User: The target is the hydrogenase 3 maturation endopeptidase HyCI from Candidatus Hadarchaeia.

Target sequence: MSGETLLEELSSFLEKATRVVVVGVGSDLRGDDAVGVEMVRRLRGRIRFPNVLMIEGGAAPENFTSQIRRFKPSHIVILDAIDFQARPGDVILADPEAIAGRSFSTHTVPLSLLAGYLKEQTGARIILLGIQPGEIGPGSRMGEAVKASMEKVLEILTEKLSLISK

Starting minibinder: SRHLRLLARFFIFFVRRLRKFLTPAELERFVRRGREARSMDEVWAAASDLNVVVQAGLRRRAAAGFDGSSANAPYSKVIRLDED

Predicted starting complex, target first:
């Protein structure tokens, strides 16, 4: 049910996708906060798609807006650790503007502003895929629940992004 | 540059959308920062500072017993992968 639901929702979002940007956001290997960046790193190792641009946005994804615009994406997927007061490893799919003013992270510019600017510049559809973190303090490692969800998300993304070929 | 003007305009629009989380002085200050920005980096820095202030505003509204919710809920879906 849950994995099937994520597959269905991502399939619906990507239905007419032709050029996709995937942006991983978060701090370097500091526990669960790195999950967005780690997903992009792993996607690069699993697949290579001419119609898919993988961006390791890190803590400053706003530095890549020109590269994203020049790619002319039809769709943008933002991957991040998002605190939406759920259980560690729970996944949220959201319009980034849906989380405006509810603030799940304070270490980067608001993703809702970044997404709005990118939408104005590209016309792309944009979705946020967030994973609820458990522990993110200094020296922490990615928790088992978050890692398990990351692996399932990676399987689904690999499948769906593979269908976006010439 | 054209990109700076567009970002600054969009930032100012964004600030005004979040006015319920800002004092009048904060609102004026962020609008001014958007108008006076001379680089993309200055606008992004203002956006980062805005995020901090919005967090404080959210805490003030929660403490007063108001969540400030809107009737127009945007799309979101919570999915649990490890229970099924």
């Amino acid at each position: 049910m849950s994995g099937e639901t994520l597959l269905e929702e991502l399939s619906s979002f990507l239905e007419k996708a032709t050029r996709v940007v995937v942006v991983g956001v978060g701090s370097d290997l500091r526990g669960d906060d790195a999950v967005g960046v780690e997903m992009v790193r792993r996607l690069r190792g699993r697949i290579r798609f001419p119609n898919v641009l993988m961006i390791e946005g890190g803590a400053a994804p706003e530095n890549f807006t020109s590269q994203i615009r020049r790619f002319k994406p039809s769709h943008i997927v933002i991957l991040d650790a998002i605190d939406f007061q759920a259980r560690p490893g729970d996944v949220i799919l959201a319009d980034p503007e849906a989380i405006a003013g509810r603030s799940f992270s304070t270490h980067t510019v608001p993703l809702s502003l970044l997404a709005g600017y990118l939408k104005e510049q590209t016309g792309a559809r944009i979705i946020l895929l967030g994973i609820q973190p458990g522990e993110i303090g200094p020296g922490s490692r990615m928790g088992e629940a978050v890692k398990a969800s990351m692996e399932k998300v990676l399987e689904i993304l690999t499948e769906k992004l593979s269908l976006i070929s010439k | 540059s054209r990109h700076l003007r567009l970002l600054a305009r969009f930032f100012i629009f964004f600030v005004r959308r979040l006015r319920k989380f800002l004092t009048p002085a904060e609102l004026e200050r962020f609008v001014r920062r958007g108008r006076e920005a001379r680089s993309m980096d200055e606008v992004w820095a203002a956006a980062s500072d805005l995020n901090v202030v919005v967090q404080a505003g959210l805490r003030r509204r929660a403490a007063a017993g108001f969540d400030g919710s809107s009737a127009n809920a945007p799309y979101s879906k919570v999915i649990r992968l490890d229970e099924d």

Expert: All structures and binding effects here are predicted by computation, not measured.

User: What does I79V do?

Expert: Computed binding stays about level, so I79 remains. In the binder's strand, isoleucine lies against target T5, L6 and L93. The shorter valine touches target M1 and L6 and keeps the backbone hydrogen bond to V91, which may explain the tolerance.

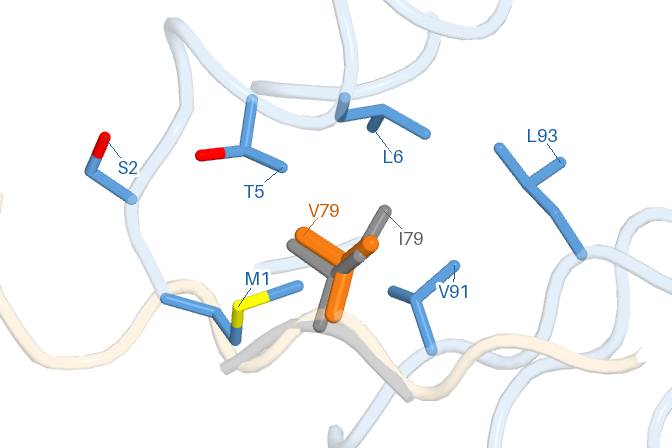
I79V near target M1, T5, L6, V91 and L93, with the old side chain gray, the new one orange and target residues blue. In every panel, a dashed line is a polar contact in that particular model; the text counts only contacts that most of the models share.

User: And G68D, in a loop?

Expert: It is predicted to bind better and becomes the running best. Glycine has no steady target contact, and aspartate only grazes target R102. Their opposite charges may help, but so faint a contact explains little.

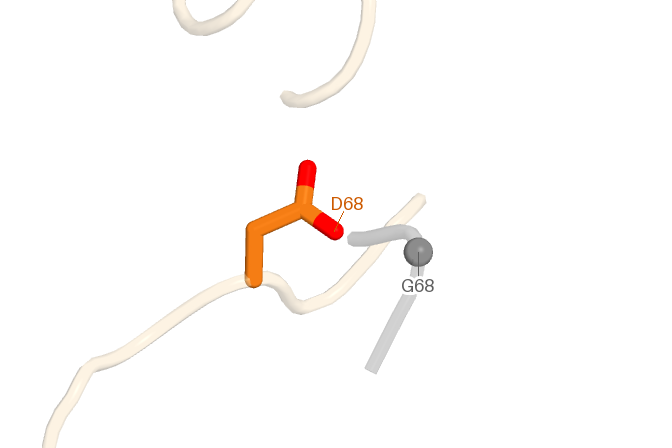
G68D, with the old binder laid onto the new pose and no target residue close enough to draw.

User: How does R80Y fare?

Expert: Computed binding goes down, so R80 stays. This loop arginine rests against target R87 and D90, forming a salt bridge with D90. Tyrosine still touches D90 but has no charge, suggesting that the bridge outweighs any repulsion from R87. Binder L81 also loses contact with target L6.

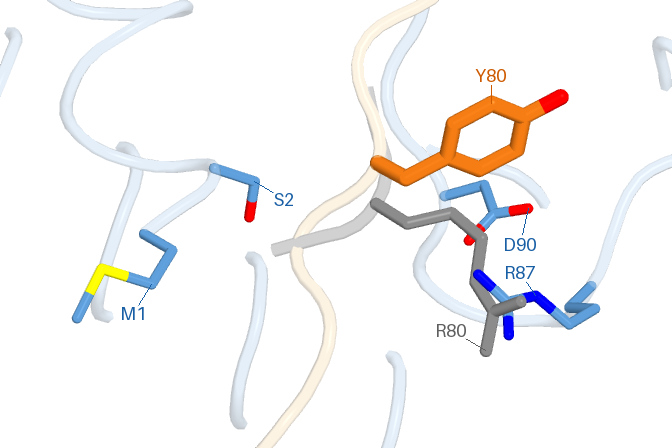
R80Y beside target R87 and D90.

User: What about D84V, at the binder's C terminus?

Expert: Predicted binding is much the same, and the change is dropped. Aspartate has no lasting partner, and valine merely brushes target M1. Elsewhere, binder L18 and L58 meet target A100 and R102 respectively, without evident benefit.

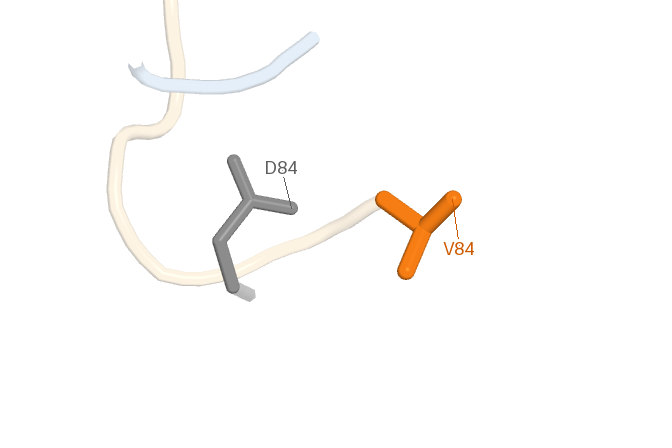
D84V, with the old binder overlaid on the new pose and no target residue within drawing range.

User: What happens with L6Y in helix 1?

Expert: Computed binding holds steady, and the binder keeps L6. Leucine and tyrosine both lie against target Y117 and E120, so the ring finds no new partner.

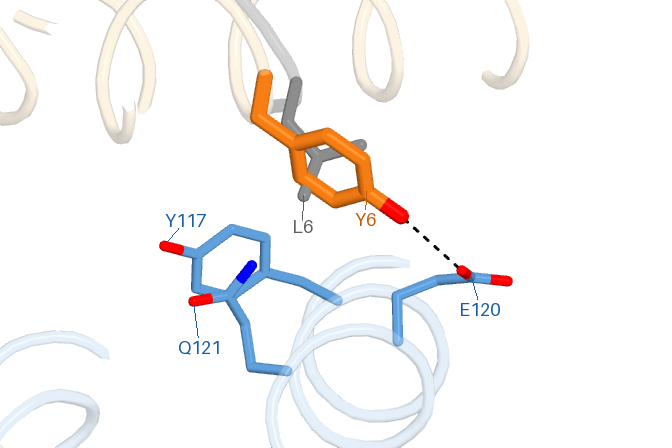
L6Y near target Y117, E120 and Q121.

User: And K77R, in the strand?

Expert: The variant is predicted to bind about equally well and is not kept. Arginine loses lysine's packing against target E9 but preserves the salt bridge to it and the backbone hydrogen bond to target L93. Either positive side chain seems adequate, despite some shifted helix 3 contacts.

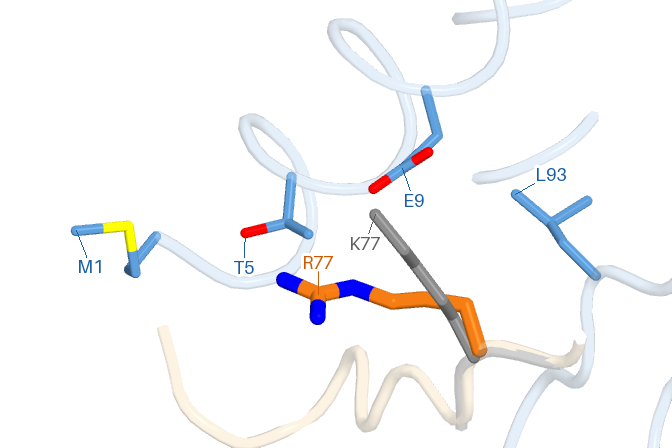
K77R with target E9 and L93.

User: What does F10V do in helix 1?

Expert: Computed binding goes up, making G68D+F10V the running best. Phenylalanine spans target L113, G116, Y117 and E120, whereas valine touches just G116 and Y117. Among other shifts, binder F11 gains target L113 and binder S48 gains target T108. A smaller hydrophobic side chain may let the helices settle more comfortably.

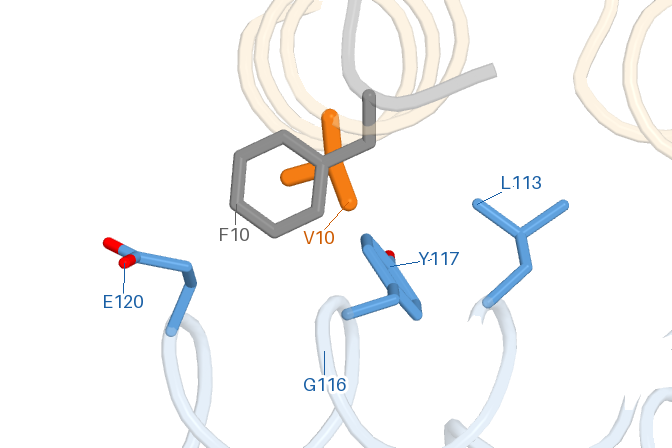
F10V with target L113, G116, Y117 and E120.

User: How about F21I, further along that helix?

Expert: There is little difference in predicted binding, so F21 stays. Its ring rests on target G101, while isoleucine makes no steady contact, and binder R17 loses its hydrogen bond to the target E97 backbone. Both contacts appear dispensable.

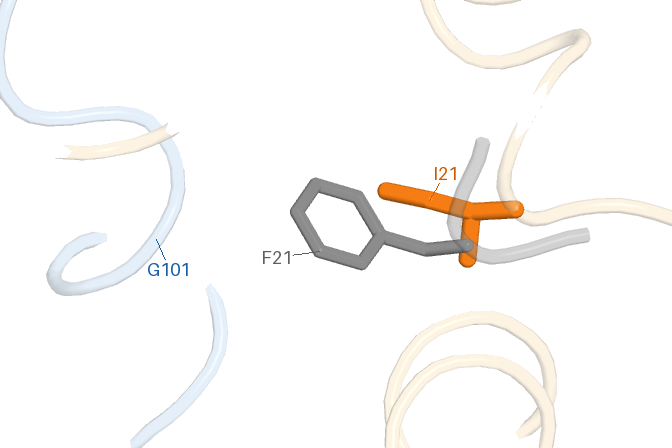
F21I near target G101.

User: What is the effect of M40Y in helix 3?

Expert: It is predicted to bind far worse and is discarded. Methionine nestles against target Y117, which the new tyrosine scarcely reaches. Binder V10 and F21 also lose target G116 and G101 respectively. Perhaps a rigid ring cannot fit where flexible methionine does, and so disturbs helix 1.

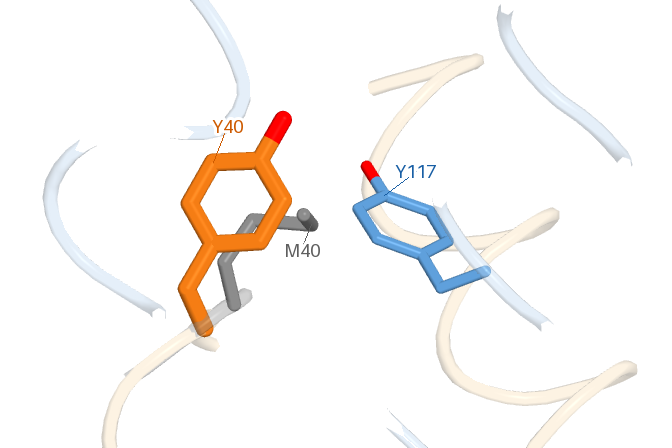
M40Y beside target Y117.

User: And F13R, in helix 1?

Expert: This variant is predicted to bind better, and the running best becomes G68D+F10V+F13R. Phenylalanine has no steady target contact, but arginine forms a salt bridge with target E120. Its long, positive side chain plausibly puts an idle position to use.

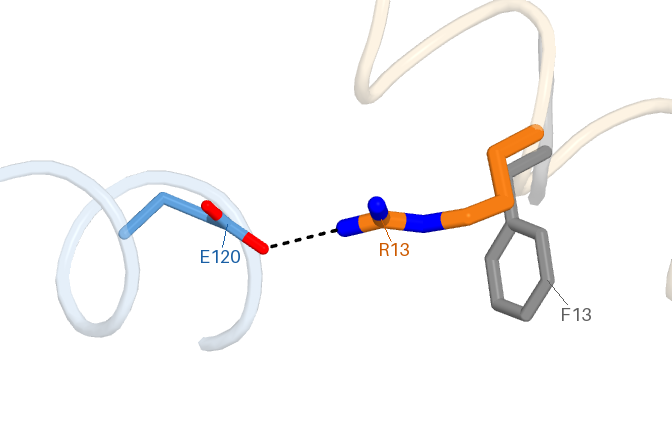
F13R with target E120.

User: What comes of W44R in helix 3?

Expert: Computed binding goes down sharply, so W44 stays. Tryptophan covers target E62, V109, L113 and Y117. Arginine keeps V109 and forms a salt bridge with E62, but gives up L113 and Y117. Binder M40 also loses Y117, and binder N51 loses packing against target P110. A charge pair apparently cannot replace broad hydrophobic coverage.

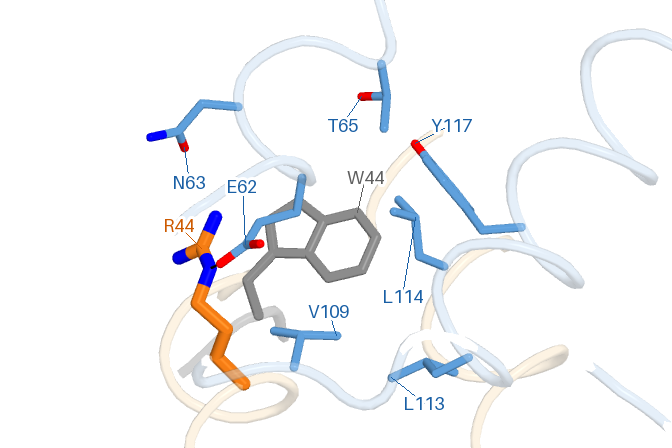
W44R among target E62, V109, L113, L114 and Y117.

User: How does L7N do, in helix 1?

Expert: Predicted binding is far worse, and L7 is retained. Both side chains touch target Y117, but polar asparagine is probably a poor substitute for leucine against an aromatic ring. Nearby, binder L6 loses Y117, and binder H3 trades target R69 and Q121 for it.

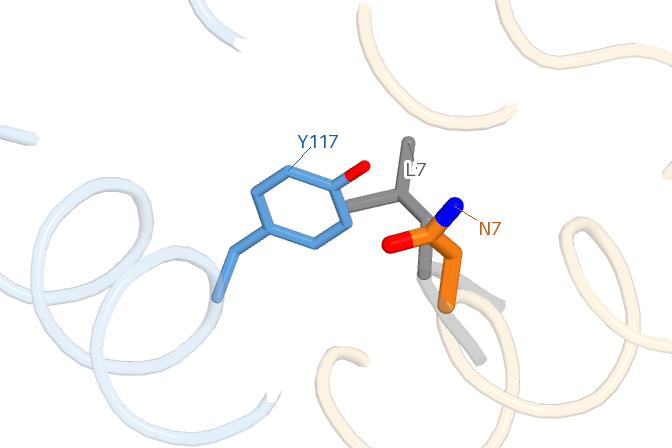
L7N beside target Y117.

User: What about F14L, in the same helix?

Expert: Computed binding goes up, so F14L joins the running best. Leucine keeps phenylalanine's contacts with target S112 and L113 but releases P110, which binder A47 picks up. Binder L7 and V10 now reach target L113, although binder W44 loses target V109 and Y117. Less bulk may allow a closer fit around L113.

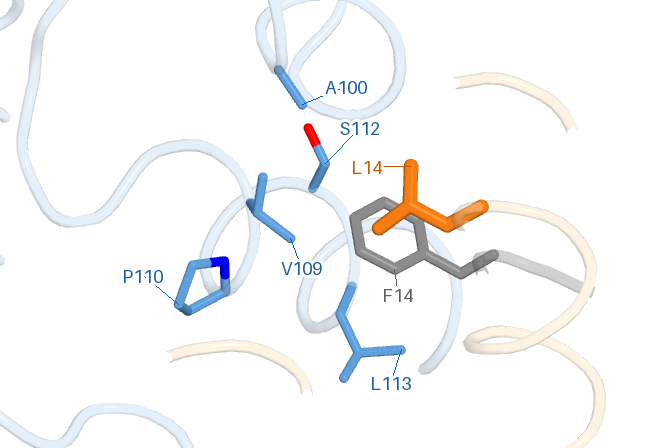
F14L near target P110, S112 and L113.

User: And Q55A, in helix 3?

Expert: Predicted binding hardly moves, and Q55 stays. Glutamine hydrogen-bonds to the backbone of target S103 and S105 and leans on F104, while alanine has no steady contact. The contacts do not explain why losing them costs so little.

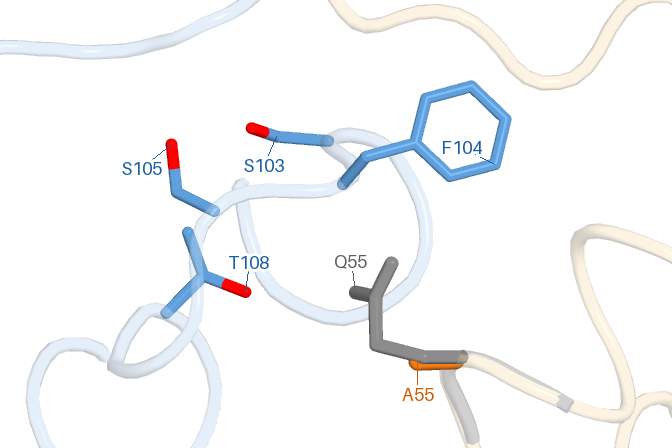
Q55A with target S103, F104 and S105.

User: What does L6R do?

Expert: It leaves computed binding about the same and is not carried forward. Like leucine and tyrosine at this helix 1 position, arginine lies against target Y117 and E120, and no salt bridge appears. The position seems to accept varied chemistry.

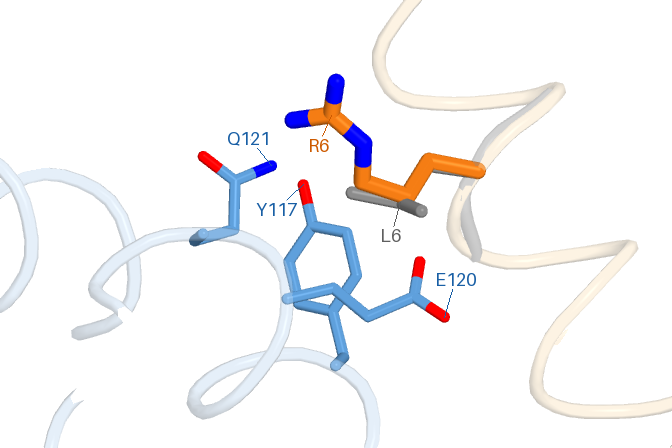
L6R near target Y117, E120 and Q121.

User: How does F11S fare, also in helix 1?

Expert: The variant is predicted to bind about as well, so F11 stays. Small, polar serine touches target L113 as phenylalanine does, suggesting that the ring adds little at the interface.

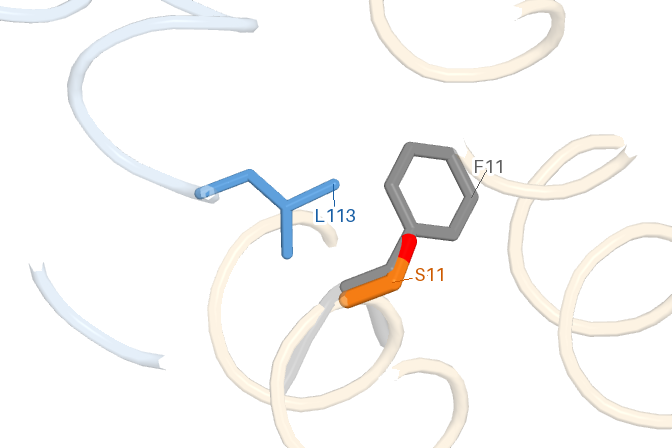
F11S beside target L113.

User: Which design is best overall?

Expert: G68D+F10V+F13R+F14L, which is predicted to bind far better than the start, with a confidently modelled interface.

Its sequence: SRHLRLLARVFIRLVRRLRKFLTPAELERFVRRGREARSMDEVWAAASDLNVVVQAGLRRRAAAGFDDSSANAPYSKVIRLDED

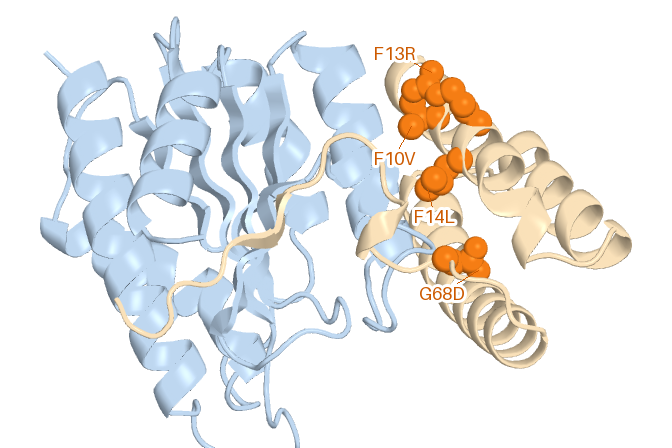
The final complex, with the target pale blue, the binder pale orange and side chains that differ from the start as orange spheres.

User: What does this target want from a binder?

Expert: The predictions favor hydrophobic coverage of the target helix bearing L113 and Y117. Binder L7, M40 and W44 appear to carry it, supplying an aliphatic side chain, a flexible one and a broad aromatic ring. Beside them, valine at 10 and leucine at 14 are favored over phenylalanine.

They also favor arginine at binder positions 13 and 80, facing target E120 and D90, and aspartate at 68 for less clear reasons. The binder's strand pairs with the backbone of target V91 and L93, accepting lysine or arginine at 77 and isoleucine or valine at 79. Binder positions 6, 11, 21, 55 and 84 tolerate the changes tried, while N51 and L81 make close contacts but are untested.

The predictions argue against a polar side chain like asparagine at binder position 7, a bulky ring at 40, a charge in place of W44, and giving up the salt bridge at 80.